# Antibody Fv variants against HypC

The target is the bacterial hydrogenase maturation factor HypC.

Target sequence: MCLAIPGRVLSTVGDDPLTRVARVDFGGIVKEINLAFTPEAEIGDYVLVHVGFAITVIDEAEAARVFEHLERIGEIEAELESGPAS

Starting Fv, numbered sequentially along each chain: VH: EVQLVQSGAEVKKPGASVKVSCKASGYTFTYYIIHWVRQAPGQGLEWIGGILFNGSFIIYRRKFQGRVTMTADTSTSTVYMELSSLRSEDTAVYYCAREDIYPFEYWGQGTLVTVSS VL: DVQVTQSPSSLSASVGDRVTITCRSSQSVEDSFGDNYLSWYLHKPGKAPQLLIYWASNRASGVPDRFSGSGSGTDFTLTISSLQPEDFATYYCMQELIEETTFGQGTKVEIK

Structure prediction before any mutation:
Amino acid sequence: MCLAIPGRVLSTVGDDPLTRVARVDFGGIVKEINLAFTPEAEIGDYVLVHVGFAITVIDEAEAARVFEHLERIGEIEAELESGPAS
Amino acid sequence: EVQLVQSGAEVKKPGASVKVSCKASGYTFTYYIIHWVRQAPGQGLEWIGGILFNGSFIIYRRKFQGRVTMTADTSTSTVYMELSSLRSEDTAVYYCAREDIYPFEYWGQGTLVTVSS
Amino acid sequence: DVQVTQSPSSLSASVGDRVTITCRSSQSVEDSFGDNYLSWYLHKPGKAPQLLIYWASNRASGVPDRFSGSGSGTDFTLTISSLQPEDFATYYCMQELIEETTFGQGTKVEIK
Repeated sequence: MCLAIPGRVLSTVGDDPLTRVARVDFGGIVKEINLAFTPEAEIGDYVLVHVGFAITVIDEAEAARVFEHLERIGEIEAELESGPAS
Repeated sequence: EVQLVQSGAEVKKPGASVKVSCKASGYTFTYYIIHWVRQAPGQGLEWIGGILFNGSFIIYRRKFQGRVTMTADTSTSTVYMELSSLRSEDTAVYYCAREDIYPFEYWGQGTLVTVSS
Repeated sequence: DVQVTQSPSSLSASVGDRVTITCRSSQSVEDSFGDNYLSWYLHKPGKAPQLLIYWASNRASGVPDRFSGSGSGTDFTLTISSLQPEDFATYYCMQELIEETTFGQGTKVEIK
């Protein structure tokens, strides 16, 4: 998943910060994301994801601006659908 | 349109440091990583590291850990790469490249760094 | 450290030839969703590299359909179906993993 698509943390699994993972919603598509770089991420937070890892937590207003940008270029739905089924 | 403009060529002596800038323009907002890649004479491309546009995530190739520092200035949309304890082997063209939707889609023009005594 | 090996290191070809370049990574670049973080670049002297293929098989904007990529996991291929004069260059694959991004050593495609 590319950096420009923020995701919302739906749930987390694991107690060890180094192996903790999250189910993350990318506009209706849910993927498993590693939280090793963002141990502070909690359910309801938005995250930027790079190569399967959350790399930062971003606020809701910033996430909304990214989605508005991607809607203008018409690509967010196509990229999410071309990813693997989960 | 996204454009990456790098600072000019540098000549340094062994043991010195060099700091190269990469200024991004084009998008009004987006989330991106600036990567640094170099090419020494007669060699292939070598990744050095990457920094998220706001400086909150940084990763360095292990080979450069301890010698490279990347920083970001969001007010100017500029990222910096500083390489210390320079050796002749560090002579190369240094590129910045931007990753957002696609990997390394936009590249700077390159900055020649020459390390000679 | 991840090793990425291209084959061949160089080749000579004529306009119209089919060219195949392979890339092998020492670690899988496939995530749990089946996305392969492997891209291909064209590089000419005096110019910045140019993205050709991203995520193993997708052509970047403006890249002619004679370029195609395939593969998954550790083994990948770039194919140029009919080589054109502008295609003589050095080609690099690049893998991305969170802790390390690595280029192959390059494949120089020369005119015969």

All structures and binding effects here are computed predictions that would need confirming by experiment.

## The CDR3 loops and nearby heavy-chain contacts

The first variant carried light-chain E96H, replacing a CDR-L3 glutamate that rested against target V51. Predicted binding was greatly weakened relative to the starting design, which remained the incumbent, or best design so far. The variant could not be placed reliably on HypC. The histidine ring may fit poorly where a flexible side chain had sat.

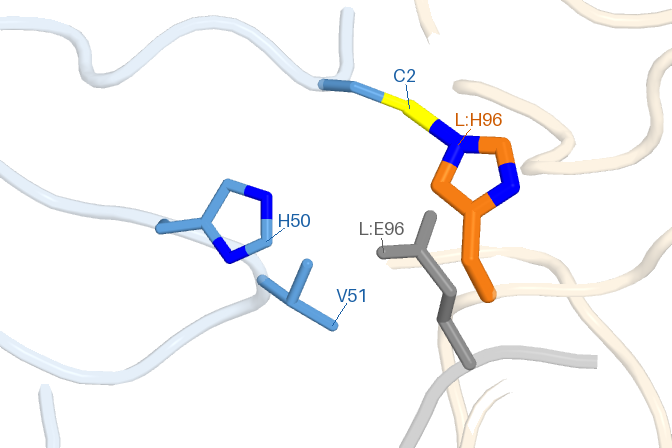
Light-chain E96H near target C2, H50 and V51, with the old side chain gray, the new one orange and target residues blue. The close-ups each come from a single predicted structure, whose polar contacts are dashed; some don't hold up in repeat predictions, and the text doesn't count them.

Heavy-chain I101W replaced a CDR-H3 isoleucine that touched target C2. The modelled complex appeared about as stable as the incumbent's, and the replacement was not kept. Tryptophan retained C2 and also reached target A4, I5 and E79, so there seemed to be room for a large ring, although more contact brought no clear benefit.

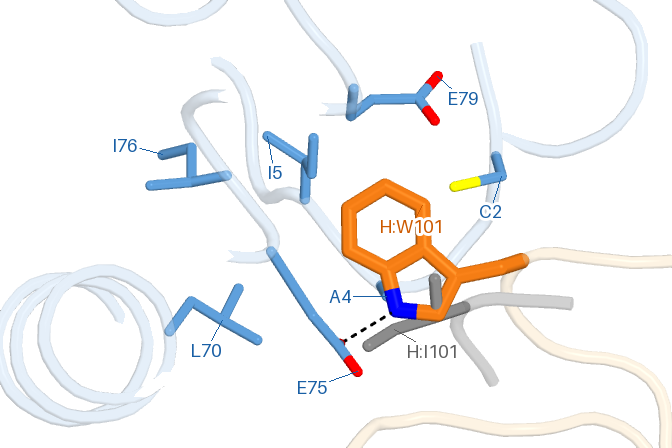
Heavy-chain I101W with target C2, A4, I5 and E79.

In heavy-chain I33Y/D100F, the original CDR-H1 isoleucine lay against target L3 and H50, while the CDR-H3 aspartate shared a backbone hydrogen bond with L3. This variant was expected to bind far less avidly than the incumbent. No dependable binding mode emerged. Either ring could have crowded the area around target L3, but their effects were not separated.

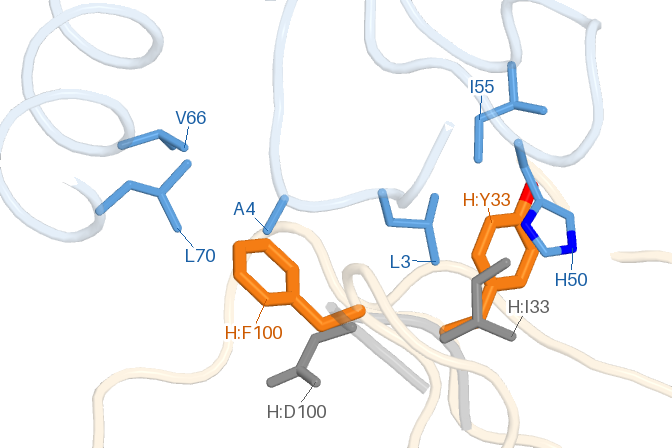
Heavy-chain I33Y/D100F laid onto the incumbent's pose, near target L3, A4 and H50.

Heavy-chain I101K was paired with light-chain E96H, altering the residues that met target C2 and V51, respectively. Computed binding fell far below the incumbent's, and the docking was uncertain. Since E96H had done similar damage alone, this said little about the lysine.

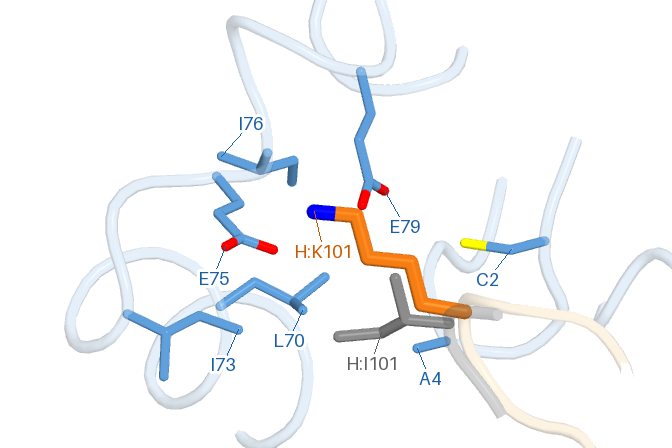
Heavy-chain I101K overlaid on the incumbent's pose, beside target C2, A4 and L70.

Heavy-chain L52M came with light-chain E96S. The CDR-H2 leucine had covered target I55 and T56, and the glutamate had touched target V51. The predicted complex appeared much less stable than the incumbent's and had no trustworthy geometry. Serine may have been too short to support V51, though the more flexible methionine could also have been responsible.

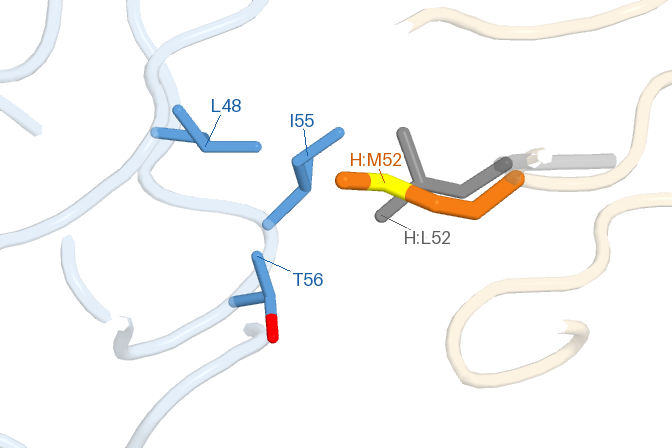
Heavy-chain L52M overlaid on the incumbent's pose, with target L48, I55 and T56.

## Around target V51 and the N-terminus

Light-chain Y37E replaced a CDR-L1 tyrosine lying against target V51. The variant was predicted to bind about as avidly as the incumbent and was not carried forward. Glutamate kept the V51 contact and hydrogen-bonded to the backbone of target M1, while light-chain F33 picked up target M1 and F26. However, light-chain D35 lost its salt bridge to target K31, perhaps cancelling those gains.

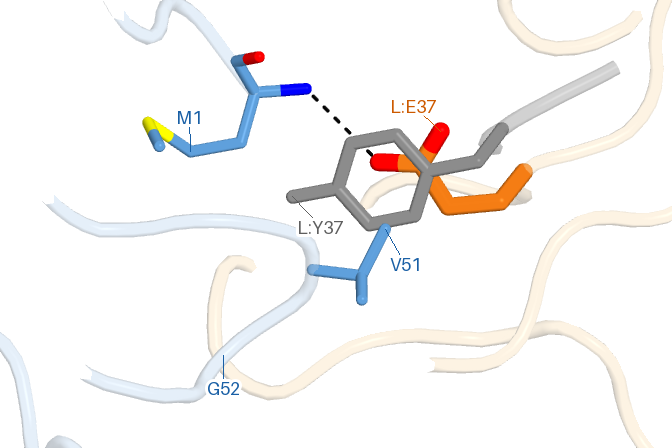
Light-chain Y37E beside target M1, V51 and G52.

Light-chain I98W changed the CDR-L3 residue nestled among target F37, V51 and F53. Predicted binding weakened relative to the incumbent. Tryptophan lost F37 and only grazed the other two, suggesting that this hydrophobic patch suited a compact, branched side chain. A new hydrogen bond from heavy-chain E99 to target H50 was apparently not enough to compensate.

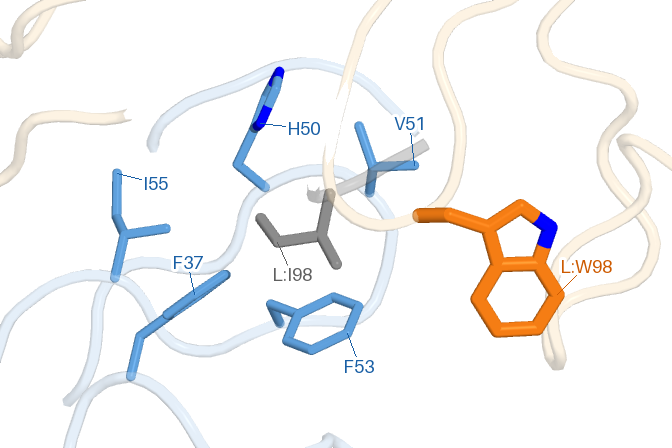
Light-chain I98W with target F37, V51 and F53.

The next variant combined heavy-chain I101F and light-chain E96Q, at the positions touching target C2 and V51. Its computed complex appeared more stable, and it became the incumbent. Phenylalanine kept C2 and added target A4 and L70, glutamine stayed on V51, and heavy-chain D100 gained a backbone hydrogen bond with target A4. Better nonpolar packing and removal of a charge beside valine were both plausible reasons, but neither replacement was tested alone.

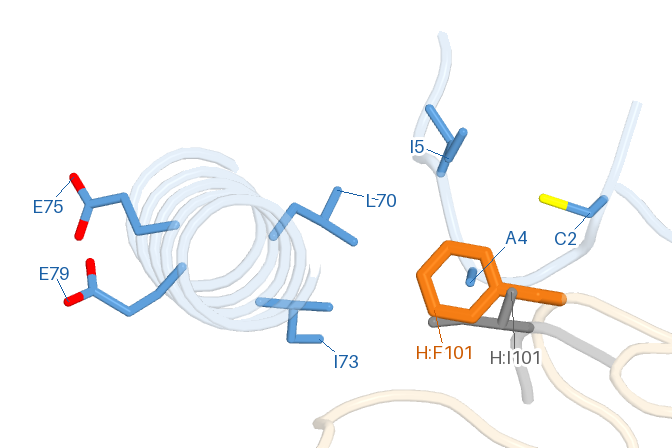
Heavy-chain I101F among target C2, A4 and L70.

## CDR-H1, CDR-H3 and the light-chain loops

Heavy-chain F29S/F101D removed two rings. F29 in CDR-H1 had no persistent target contact in the incumbent, whereas F101 touched target C2, A4 and L70. The variant was expected to bind far less avidly, and its position on HypC was unresolved. Placing a carboxylate against nonpolar residues seemed the likelier cause, although F29S may have contributed.

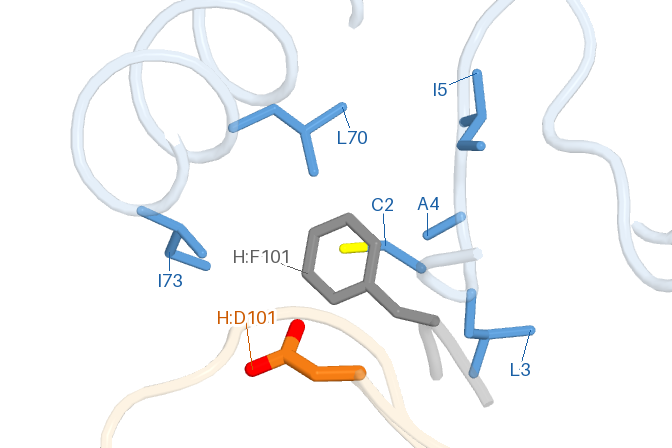
Heavy-chain F101D near target C2, A4 and L70.

Heavy-chain I33H was combined with light-chain W55K. The isoleucine had contacted target L3 and H50, and the CDR-L2 tryptophan had leaned on target C2. Predicted binding dropped sharply relative to the incumbent, with no reliable arrangement of the complex. Both replacements made a hydrophobic contact more polar, and either could have explained the loss.

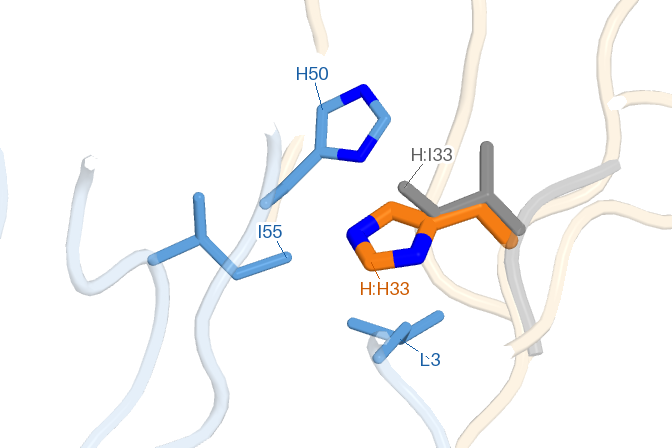
Heavy-chain I33H laid onto the incumbent's pose, with target L3, H50 and I55.

Heavy-chain I33T changed only the residue facing target L3 and H50. The modelled complex appeared far less stable than the incumbent's, and no convincing pose emerged. Threonine is branched like isoleucine but smaller and polar, which suggested that this site needed nonpolar bulk as well as branching.

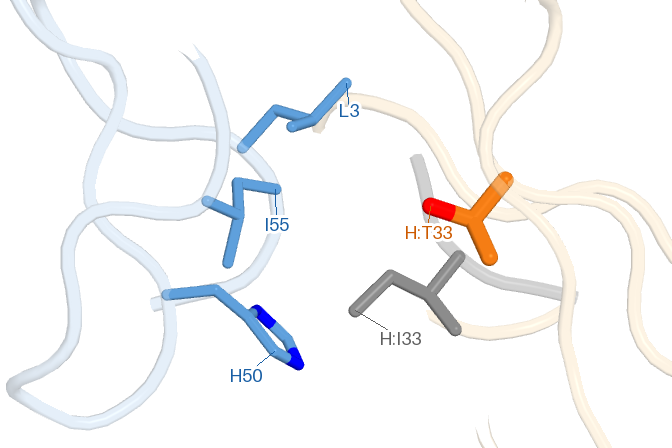
Heavy-chain I33T beside target L3, H50 and I55.

Light-chain Y37G/Q96H replaced two residues that both pressed against target V51. The variant was predicted to bind much less avidly than the incumbent and could not be docked with confidence. This matched the other variants with histidine at position 96, though glycine at 37 might also have removed packing or loosened CDR-L1.

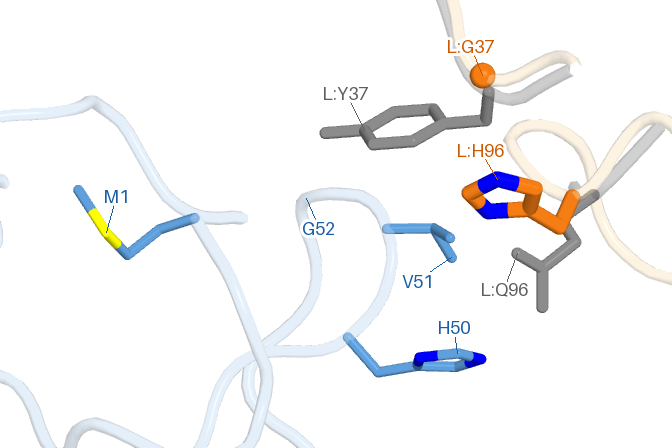
Light-chain Y37G/Q96H overlaid on the incumbent's pose, near target M1, H50, V51 and G52.

Heavy-chain F29H and light-chain V29A changed CDR-H1 and CDR-L1 residues that lacked consistent contact with HypC. Computed binding improved, making this variant the incumbent. Histidine only brushed target H69, and alanine made no lasting contact. Elsewhere, light-chain D31 formed a salt bridge with target K31, and light-chain I98 reached target H50. The replaced residues' own contacts did not explain the gain, which may have come from small loop adjustments.

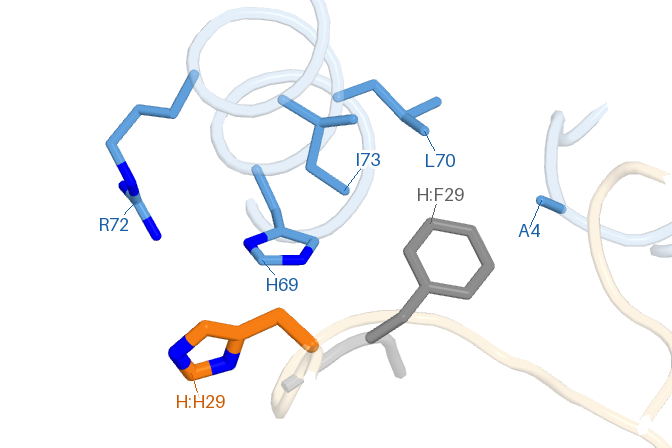
Heavy-chain F29H near target H69, R72 and I73.

Heavy-chain F101E replaced a ring that now sat against target A4, L70 and I73. The predicted complex appeared less stable than the incumbent's. Glutamate held no steady contact, and light-chain I98 lost target H50. This single replacement supported the inference that the surface facing heavy-chain 101 disfavored an acid.

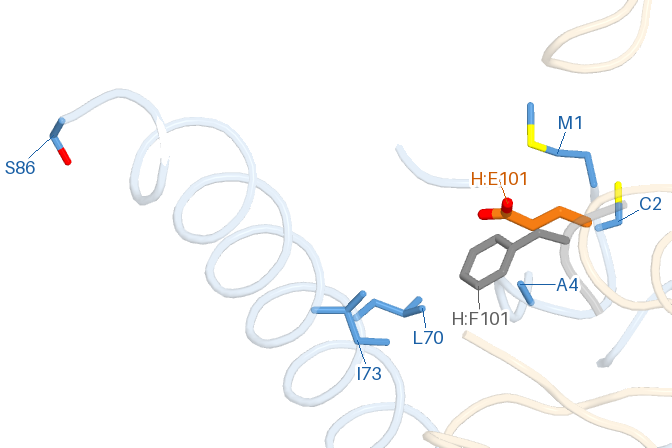
Heavy-chain F101E with target A4, L70 and I73.

## CDR-L1 and the target strand at K31 and E32

Light-chain F33N replaced a phenylalanine lying across target K31 and E32. The variant was expected to bind more avidly than the incumbent and took its place. Asparagine kept both contacts and hydrogen-bonded to the E32 backbone. Light-chain S32 also gained a hydrogen bond to target E32, and heavy-chain L52 reached target L3, although the salt bridge from light-chain D31 was lost. A small amide probably suited this polar strand better than a ring that could not make the same bond.

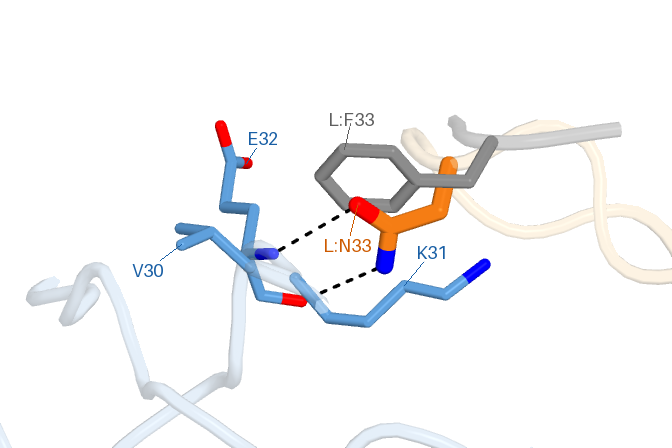
Light-chain F33N beside target V30, K31 and E32.

## The interface as a whole

The best design carried heavy-chain F29H/I101F and light-chain V29A/F33N/E96Q. It was predicted to bind far better than the start, with a confidently modelled interface.

Final sequence: VH: EVQLVQSGAEVKKPGASVKVSCKASGYTHTYYIIHWVRQAPGQGLEWIGGILFNGSFIIYRRKFQGRVTMTADTSTSTVYMELSSLRSEDTAVYYCAREDFYPFEYWGQGTLVTVSS VL: DVQVTQSPSSLSASVGDRVTITCRSSQSAEDSNGDNYLSWYLHKPGKAPQLLIYWASNRASGVPDRFSGSGSGTDFTLTISSLQPEDFATYYCMQQLIEETTFGQGTKVEIK

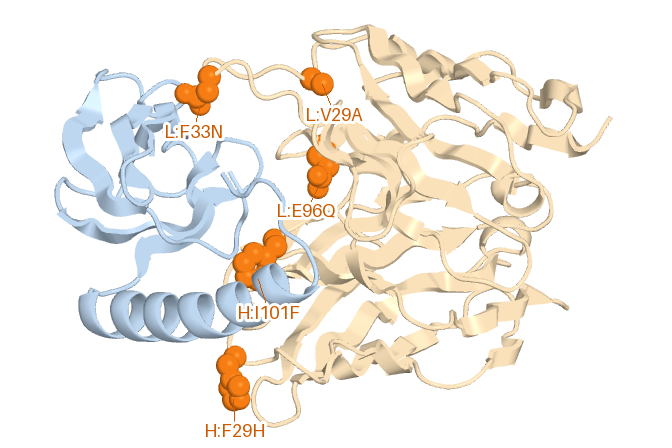
The whole final complex, with HypC pale blue, the Fv pale orange and side chains that differ from the start as orange spheres.

The predictions favored well-fitted hydrophobic side chains on HypC's nonpolar patches: isoleucine at heavy-chain 33 against target L3 and H50, phenylalanine at heavy-chain 101 against target A4 and L70, and isoleucine at light-chain 98 against target F37, V51 and F53. Heavy-chain Y31, L52 and F57 and light-chain Y37 and W55 extended the packing, although none was individually shown to be essential.

The favored polar contacts were the backbone pairing of heavy-chain D100 with target L3 and A4, hydrogen bonds from light-chain S32 and N33 to target E32, and a salt bridge from light-chain D35 to target K31. Beside target V51, light-chain 96 accommodated glutamate or glutamine, with glutamine in the best design.

The clearest things to avoid, according to the single-replacement predictions, were histidine at light-chain 96, tryptophan at light-chain 98, threonine at heavy-chain 33 and glutamate at heavy-chain 101. Matching the local shape and polarity appeared to matter more than adding bulk.